Client: The target is ribosome-binding factor A from a Chloroflexota bacterium: MSERRRQRVAEEIQRRASQFIREELKDPRLGFLTITGVDINSDLTHAILHVSVMGTEEEQRETMRTLQRAKGLIKRDIGDWLQIRTVPDIAFRHDTSIERGTRILQIMNTLEQEDGANAGT

My starting nanobody, numbered sequentially, is: QVKLEESGGGSVQTGGSLRLTCAASGRTSSISAMGWFRQAPGKEREFVSGIRLKSGKIGYADSVKGRFTISRDNAKNTVDLQMNSLKPEDTAIYYCAAIIPLEGAGGGVAILYWGQGTQVTVSS

Here is the predicted structure of the unmutated complex.
């Protein structure tokens, strides 16, 4: 399968999984997270979603557990959305390799929201 | 959907300069921040610089402060990284990144999009 096709499928999985997590998972243990990338194998049978999570180590662990519990629902939703014959198995991996830089970008996004709420200015 | 395309990479001698450009296309109005990361051979991808598109607030990694300058052009939907006083340690693939926060109930989810990368090589 071409690299272009693999990349497009990975991008769609990233987008759809993010949307499902935001809209359908109503678990209060789910913290702030960013899906930083998706690796998918050449025959589309396995996808690894890389996740950066804000918060304490315990909050990060709880978020990852919540995602692991929901991976079957996420796989099903992706299958319905993409209309593909073989739906990849979904795994979540805590992305610590670029966490500091991703956190800076996440903080910049959060600060923009907080700046907008700043009183007196 | 957002697409990011980097350009401006190449080879330069120590002390030289390069300017990288990242062009964003698609739903660019949903991007809250853009930035640059780099990955040297055998190393993990690391943050270089970022800019919040609404406020213009900027951040730099300590290793590039004073040498690199990030800027944006909202009319062209581009973010540039001016790299001066380049060192062999700056040799890496440079990736553009964009953060898109998701709107709606639940909160707290964002997507990080990556460009394809552009090679920067600094020779002694």
């Amino acid at each position: 399968m071409s690299e272009r096709r693999r990349q497009r499928v990975a991008e769609e999985i990233q987008r759809r999984a993010s949307q499902f997590i935001r809209e359908e998972l109503k678990d209060p243990r789910l913290g702030f997270l960013t899906i930083t990338g998706v690796d998918i194998n050449s025959d589309l049978t396995h996808a690894i979603l890389h996740v950066s999570v804000m918060g304490t180590e315990e909050e990060q662990r709880e978020t990852m557990r919540t995602l692991q519990r929901a991976k079957g629902l996420i796989k099903r939703d992706i299958g319905d959305w993409l209309q593909i014959r073989t739906v990849p198995d979904i795994a979540f991996r805590h992305d610590t390799s670029i966490e500091r830089g991703t956190r800076i970008l996440q903080i910049m996004n959060t600060l923009e929201q907080e700046d907008g709420a700043n009183a007196g200015t | 959907q957002v697409k990011l395309e980097e350009s401006g990479g190449g080879s330069v001698q120590t002390g030289g300069s390069l300017r990288l450009t990242c062009a964003a296309s698609g739903r660019t109005s949903s991007i809250s921040a853009m930035g640059w990361f780099r990955q040297a051979p055998g190393k993990e991808r690391e943050f270089v610089s970022g800019i919040r598109l609404k406020s213009g607030k900027i951040g730099y990694a300590d290793s590039v402060k004073g040498r690199f300058t990030i800027s944006r052009d909202n009319a062209k939907n581009t973010v540039d990284l001016q790299m001066n006083s380049l060192k062999p340690e700056d040799t890496a693939i440079y990736y553009c990144a964009a953060i898109i926060p998701l709107e709606g109930a639940g909160g707290g989810v964002a997507i990080l999009y990556w460009g394809q990368g552009t090679q920067v090589t600094v020779s002694s």

Where does it sit?

Consultant: Against a target strand, Leu33 to Thr36, and the neighbouring helices bearing Ser18, Arg22 and Leu105. The binder's CDR3 loop pairs with that strand through backbone hydrogen bonds. Every structure and binding effect here is computed, not measured. Each variant builds on the reference, our best design so far.

Client: If we introduce Leu102Trp and Gly108Lys, should we expect improvement?

Consultant: No, expect a decline. In the reference, Leu102 rests against target Ser18 and Arg22, and Gly108 bonds to the backbone of target Leu33. The variant has no reliable pose. Added bulk may crowd CDR3, but neither swap can be singled out.

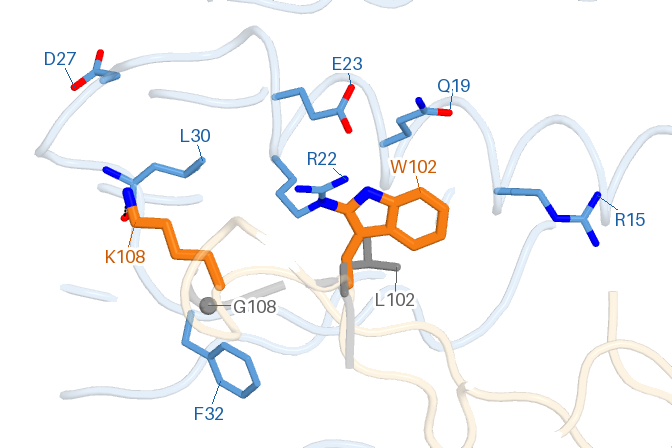
Leu102Trp and Gly108Lys near target Arg22 and Phe32, with old side chains gray, new ones orange and target residues blue. Throughout, dashed lines are the polar contacts of just the one model drawn; the text counts only contacts that most of the models share.

Client: How does Ser32Asn, in CDR1, alter the interaction?

Consultant: It is predicted to stay much the same. Asparagine still touches target Asn109 but loses serine's hydrogen bond to it, suggesting that bond contributes little. The reference stands.

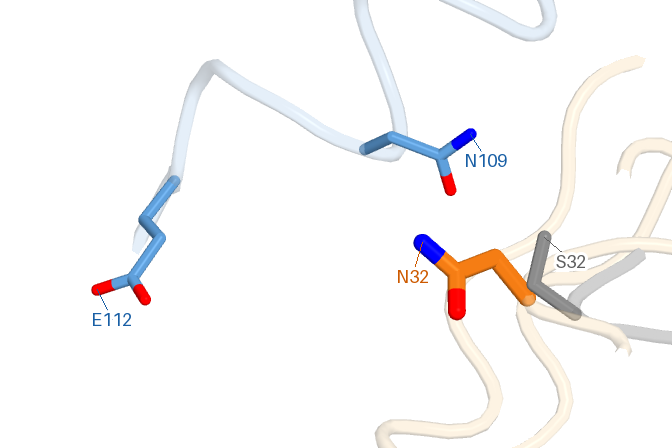
Ser32Asn beside target Asn109 and Glu112.

Client: Could Ile99Leu, in CDR3, give a tighter hold?

Consultant: Yes, a tighter hold is predicted, and this becomes the reference. Both side chains lie against target Leu105 and Gln106, while binder Val109 now also reaches target Ile21. Leucine's different branching may let the loop settle more snugly.

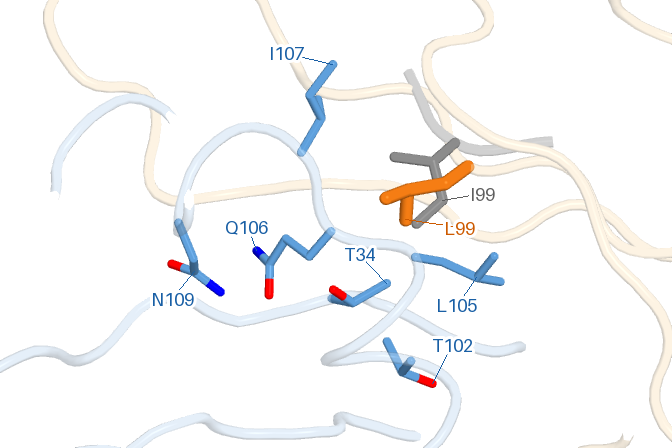
Ile99Leu beside target Leu105 and Gln106.

Client: Do Gly108Ile and Leu112Trp strengthen binding?

Consultant: No, predicted binding is far weaker, with no dependable pose. Gly108 and Leu112 normally bond to the backbone of target Leu33 and Ile35 respectively, and Leu112 also leans on target Thr36. Larger side chains at both ends might disrupt this pairing, though either could be responsible.

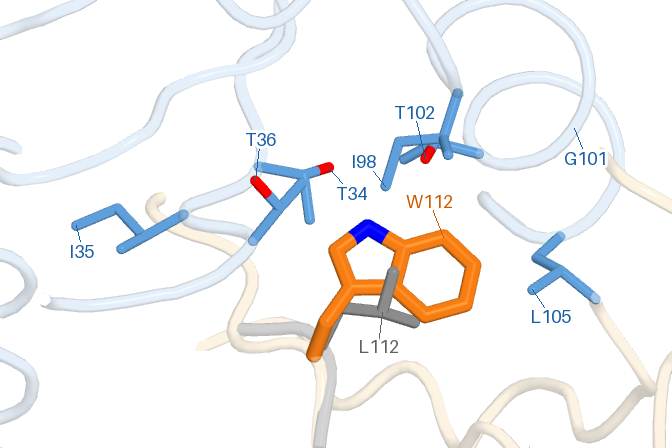
Leu112Trp, laid onto the reference pose, near target Ile35, Thr36 and Ile98.

Client: Should we expect gains from Gly35Ser in CDR1 with Gly59Pro in CDR2?

Consultant: No, expect no meaningful change. Neither glycine has a steady partner, whereas serine meets target Leu105 and proline meets target Ile104 and Met108. Binder Arg52 and Lys54 also engage target Glu112, while binder Leu99 loses target Gln106. Extra contacts need not help, and we keep the reference.

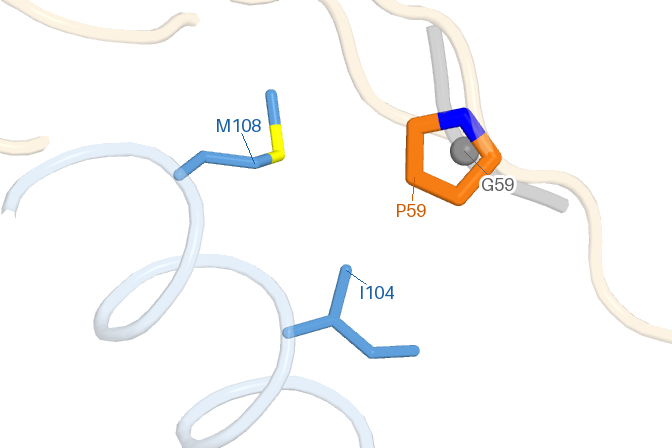
Gly59Pro beside target Ile104 and Met108.

Client: What do Arg52Gly and Leu102Phe do to the interaction?

Consultant: They greatly diminish it in the prediction, leaving no trustworthy pose. In this reference, CDR2's Arg52 only grazes target Ile107, while Leu102 sits against target Ser18 and Arg22. This second setback with an aromatic at 102 hints at limited room, but losing the arginine could matter too.

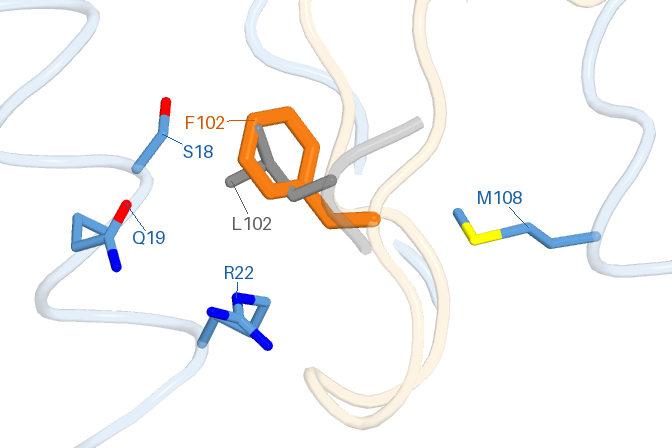
Leu102Phe, laid onto the reference pose, near target Ser18, Gln19 and Arg22.

Client: Could Val109Glu and Ala110Asn tighten the hold?

Consultant: No, a much looser hold is predicted, without a convincing pose. Val109 nestles among target Ser18, Ile21, Arg22 and Leu33. Ala110 touches target Thr34 and bonds to the backbone on either side of it. Burying a charge in valine's partly greasy niche is plausibly costly, although asparagine might also upset the pairing.

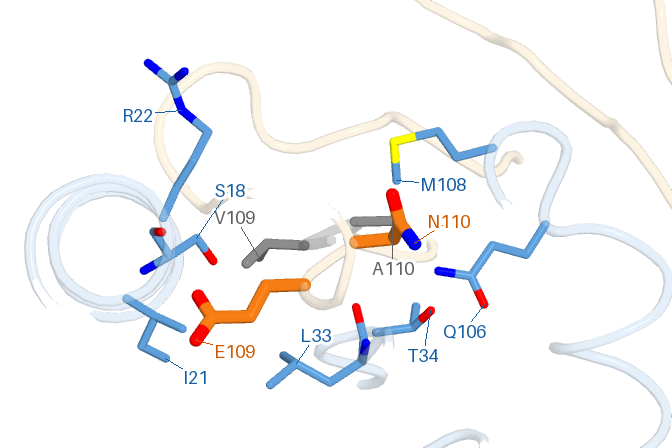
Val109Glu and Ala110Asn, laid onto the reference pose, near target Ile21, Leu33 and Thr34.

Client: Does Gly108Tyr strengthen binding?

Consultant: No, predicted binding stays about the same, so the reference remains. Tyrosine keeps glycine's backbone bond to target Leu33, lies against target Phe32 and hydrogen-bonds to target Asn109. Position 108 can evidently accommodate a large residue, so size alone there is unlikely to explain the earlier declines.

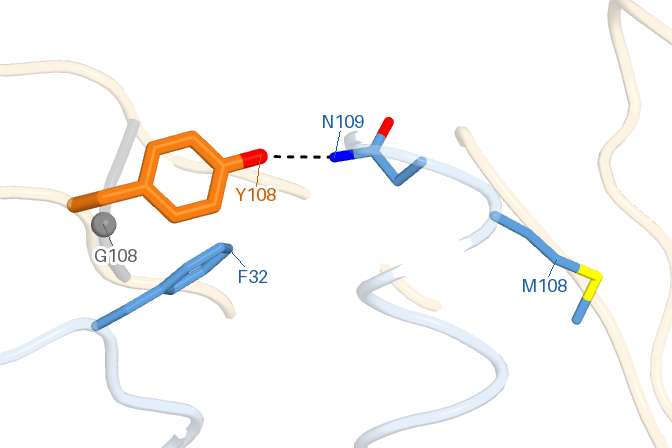
Gly108Tyr near target Phe32, Met108 and Asn109.

Client: Should Ile111Leu improve the binder?

Consultant: No, expect a steep decline. Ile111 fits against Gln14 and Ser18 on the target helix, whereas leucine yields no credible pose. Isoleucine branches close to the backbone and favors an extended chain, which may support the strand pairing beside it.

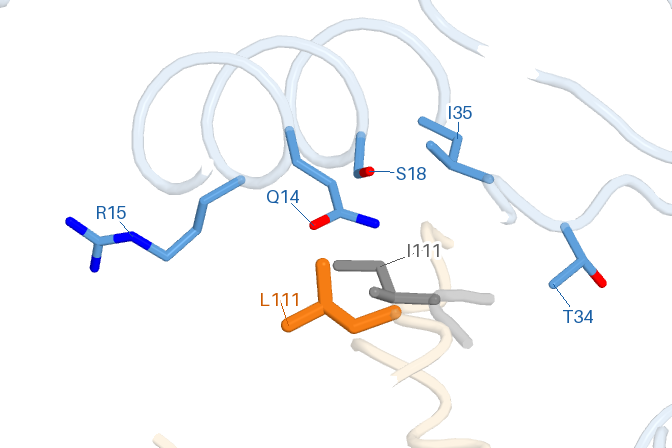
Ile111Leu, laid onto the reference pose, near target Gln14, Arg15 and Ser18.

Client: How do Pro101Val and Gly107Arg, both in CDR3, change the interaction?

Consultant: They are predicted to enhance it, and both enter the reference. Pro101 has no lasting partner, and Gly107 merely brushes target Phe32. Now valine touches target Asn109, while arginine lies along target Leu30 and hydrogen-bonds to the backbone of target Asp27 and Leu30. Binder Val109 loses target Leu33. Arginine's reach and hydrogen-bond donors seem suited to this target loop, but the swaps share the credit.

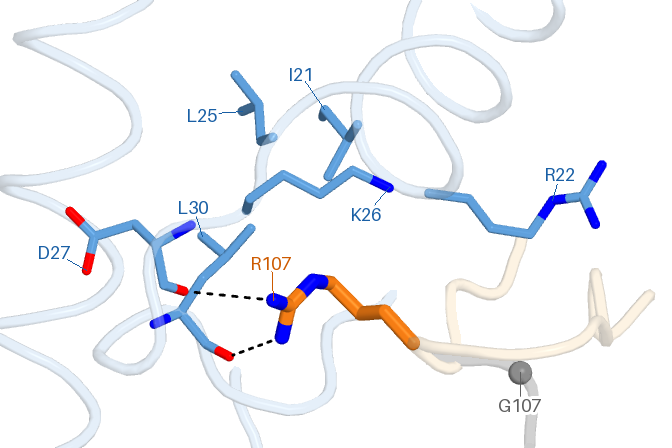
Gly107Arg, with the old binder laid onto the new pose, near target Leu25, Asp27 and Leu30.

Client: Could Glu103Ser and Arg107Tyr give a firmer hold?

Consultant: No, the modelled hold is looser. Position 103 keeps its backbone bond to target Arg22. Tyrosine still touches target Leu30, but trades arginine's bonds to the target loop for bonds to the backbone of target Ile21 and Arg22. That trade may be unfavorable, though losing glutamate's charge near target Arg22 could also count.

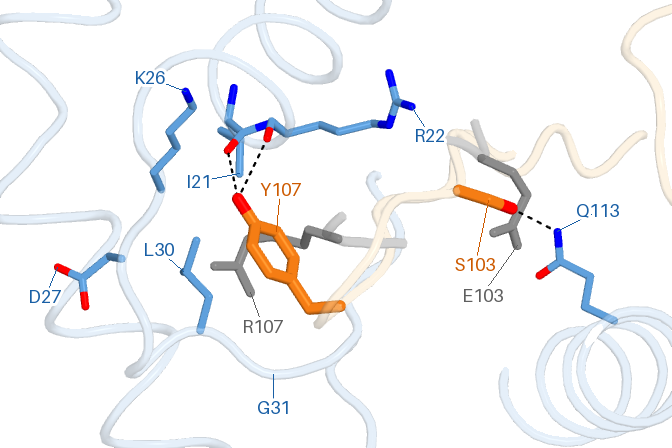
Glu103Ser and Arg107Tyr near target Ile21, Arg22, Asp27 and Leu30.

Client: Do Ser32Gln and Val109Glu strengthen binding?

Consultant: No, expect far weaker binding, with no reliable pose. Ser32 hardly reaches target Asn109 in this reference, while Val109 presses against target Ser18 and Arg22. Glutamate at 109 has now appeared in both of two separate collapses, making it the likelier cause, although it never appears alone.

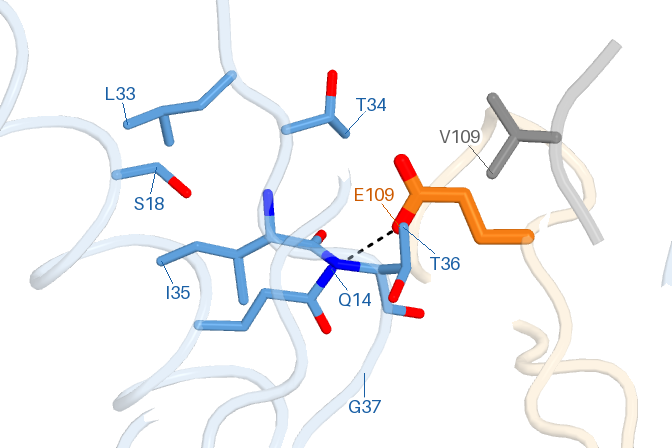
Val109Glu near target Ser18, Leu33 and Ile35.

Client: Should we expect Ile111Leu to improve the current reference?

Consultant: No, expect a decline, though a milder one than before. Leucine keeps isoleucine's contacts with target Gln14 and Ser18. Binder Ala110 gains target Phe32, and framework Phe37 loses target Ile98. These contacts don't clearly explain the drop, but both comparisons favor isoleucine.

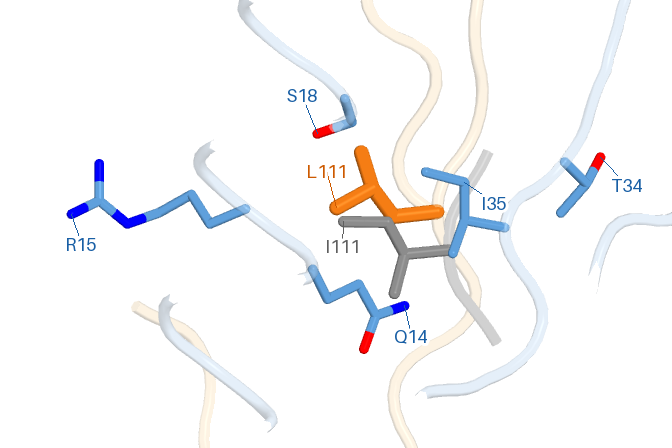
Ile111Leu beside target Gln14, Arg15 and Ser18.

Client: How do Gly104Ser and Gly108Arg affect the interaction?

Consultant: It is greatly enhanced in the prediction, making this the new reference. Gly104 only skims target Arg22, whereas serine hydrogen-bonds to both Arg22 and Glu23. Arg108 rests on target Phe32, which glycine scarcely meets.

The pose also shifts. Binder Arg52 forms a salt bridge with target Asp115, and binder Val109 and Ala110 gain target Ile35 and Phe32 respectively. Binder Val101, Leu102 and Glu103 give up contacts with target Asn109, Ser18 and Arg22. Replacing flexible glycines may also steady CDR3, but the gain cannot be assigned to either swap.

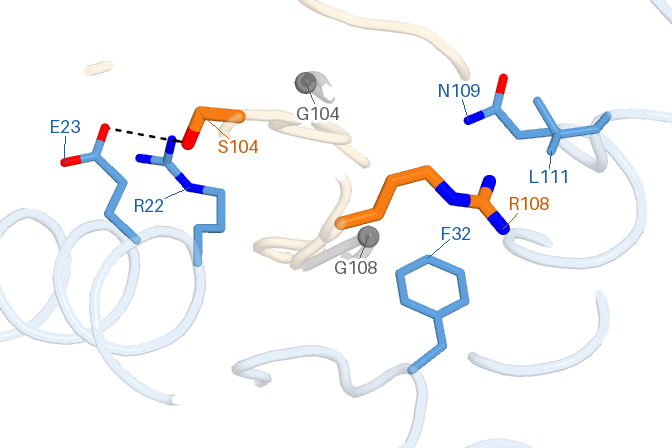
Gly104Ser and Gly108Arg near target Arg22, Glu23 and Phe32.

Client: Could Ser104Tyr tighten the hold?

Consultant: No, a far looser hold is predicted. Tyrosine touches target Arg22 and Glu23 but loses serine's hydrogen bonds to them. Binder Arg52 also loses its salt bridge, and binder Val109 leaves target Ile35. The ring probably puts the hydroxyl too far out to do serine's job.

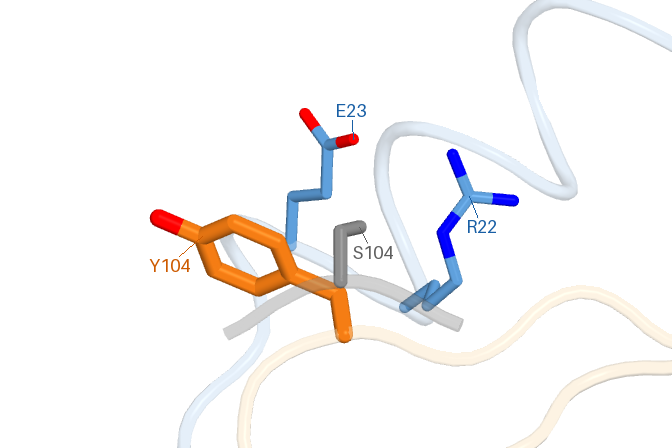
Ser104Tyr beside target Arg22 and Glu23.

Client: Which design comes out best overall?

Consultant: The one carrying Ile99Leu, Pro101Val, Gly104Ser, Gly107Arg and Gly108Arg, predicted to bind far better than the start and with a confidently modelled interface: QVKLEESGGGSVQTGGSLRLTCAASGRTSSISAMGWFRQAPGKEREFVSGIRLKSGKIGYADSVKGRFTISRDNAKNTVDLQMNSLKPEDTAIYYCAALIVLESAGRRVAILYWGQGTQVTVSS

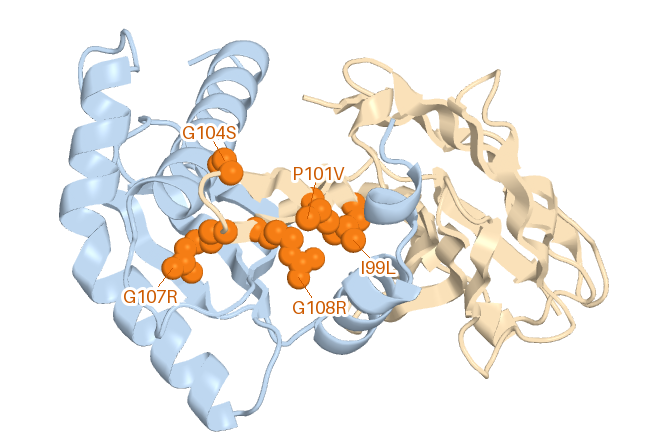
The final complex, with the target pale blue, the binder pale orange and changed side chains as orange spheres.

Client: What does this target want from a binder?

Consultant: The predictions favor a CDR3 that pairs with the target strand through Ala110 and Leu112, with compact, hydrophobic Val109 against target Ile21 and Ile35, and isoleucine at 111 against target Gln14. Around that core, they favor a small hydroxyl at 104 for target Arg22 and Glu23, arginine at 107 for the target loop's backbone, and leucine at 99. Arg108 covers target Phe32, though its own contribution is uncertain. Beyond CDR3, binder Arg52 pairs with target Asp115, while framework Phe47 and Trp114 meet target Ile104 and Ile98.

They argue against tyrosine at 104 and leucine at 111. Glutamate at 109 and aromatics at 102 also look risky, though that evidence comes only from paired swaps.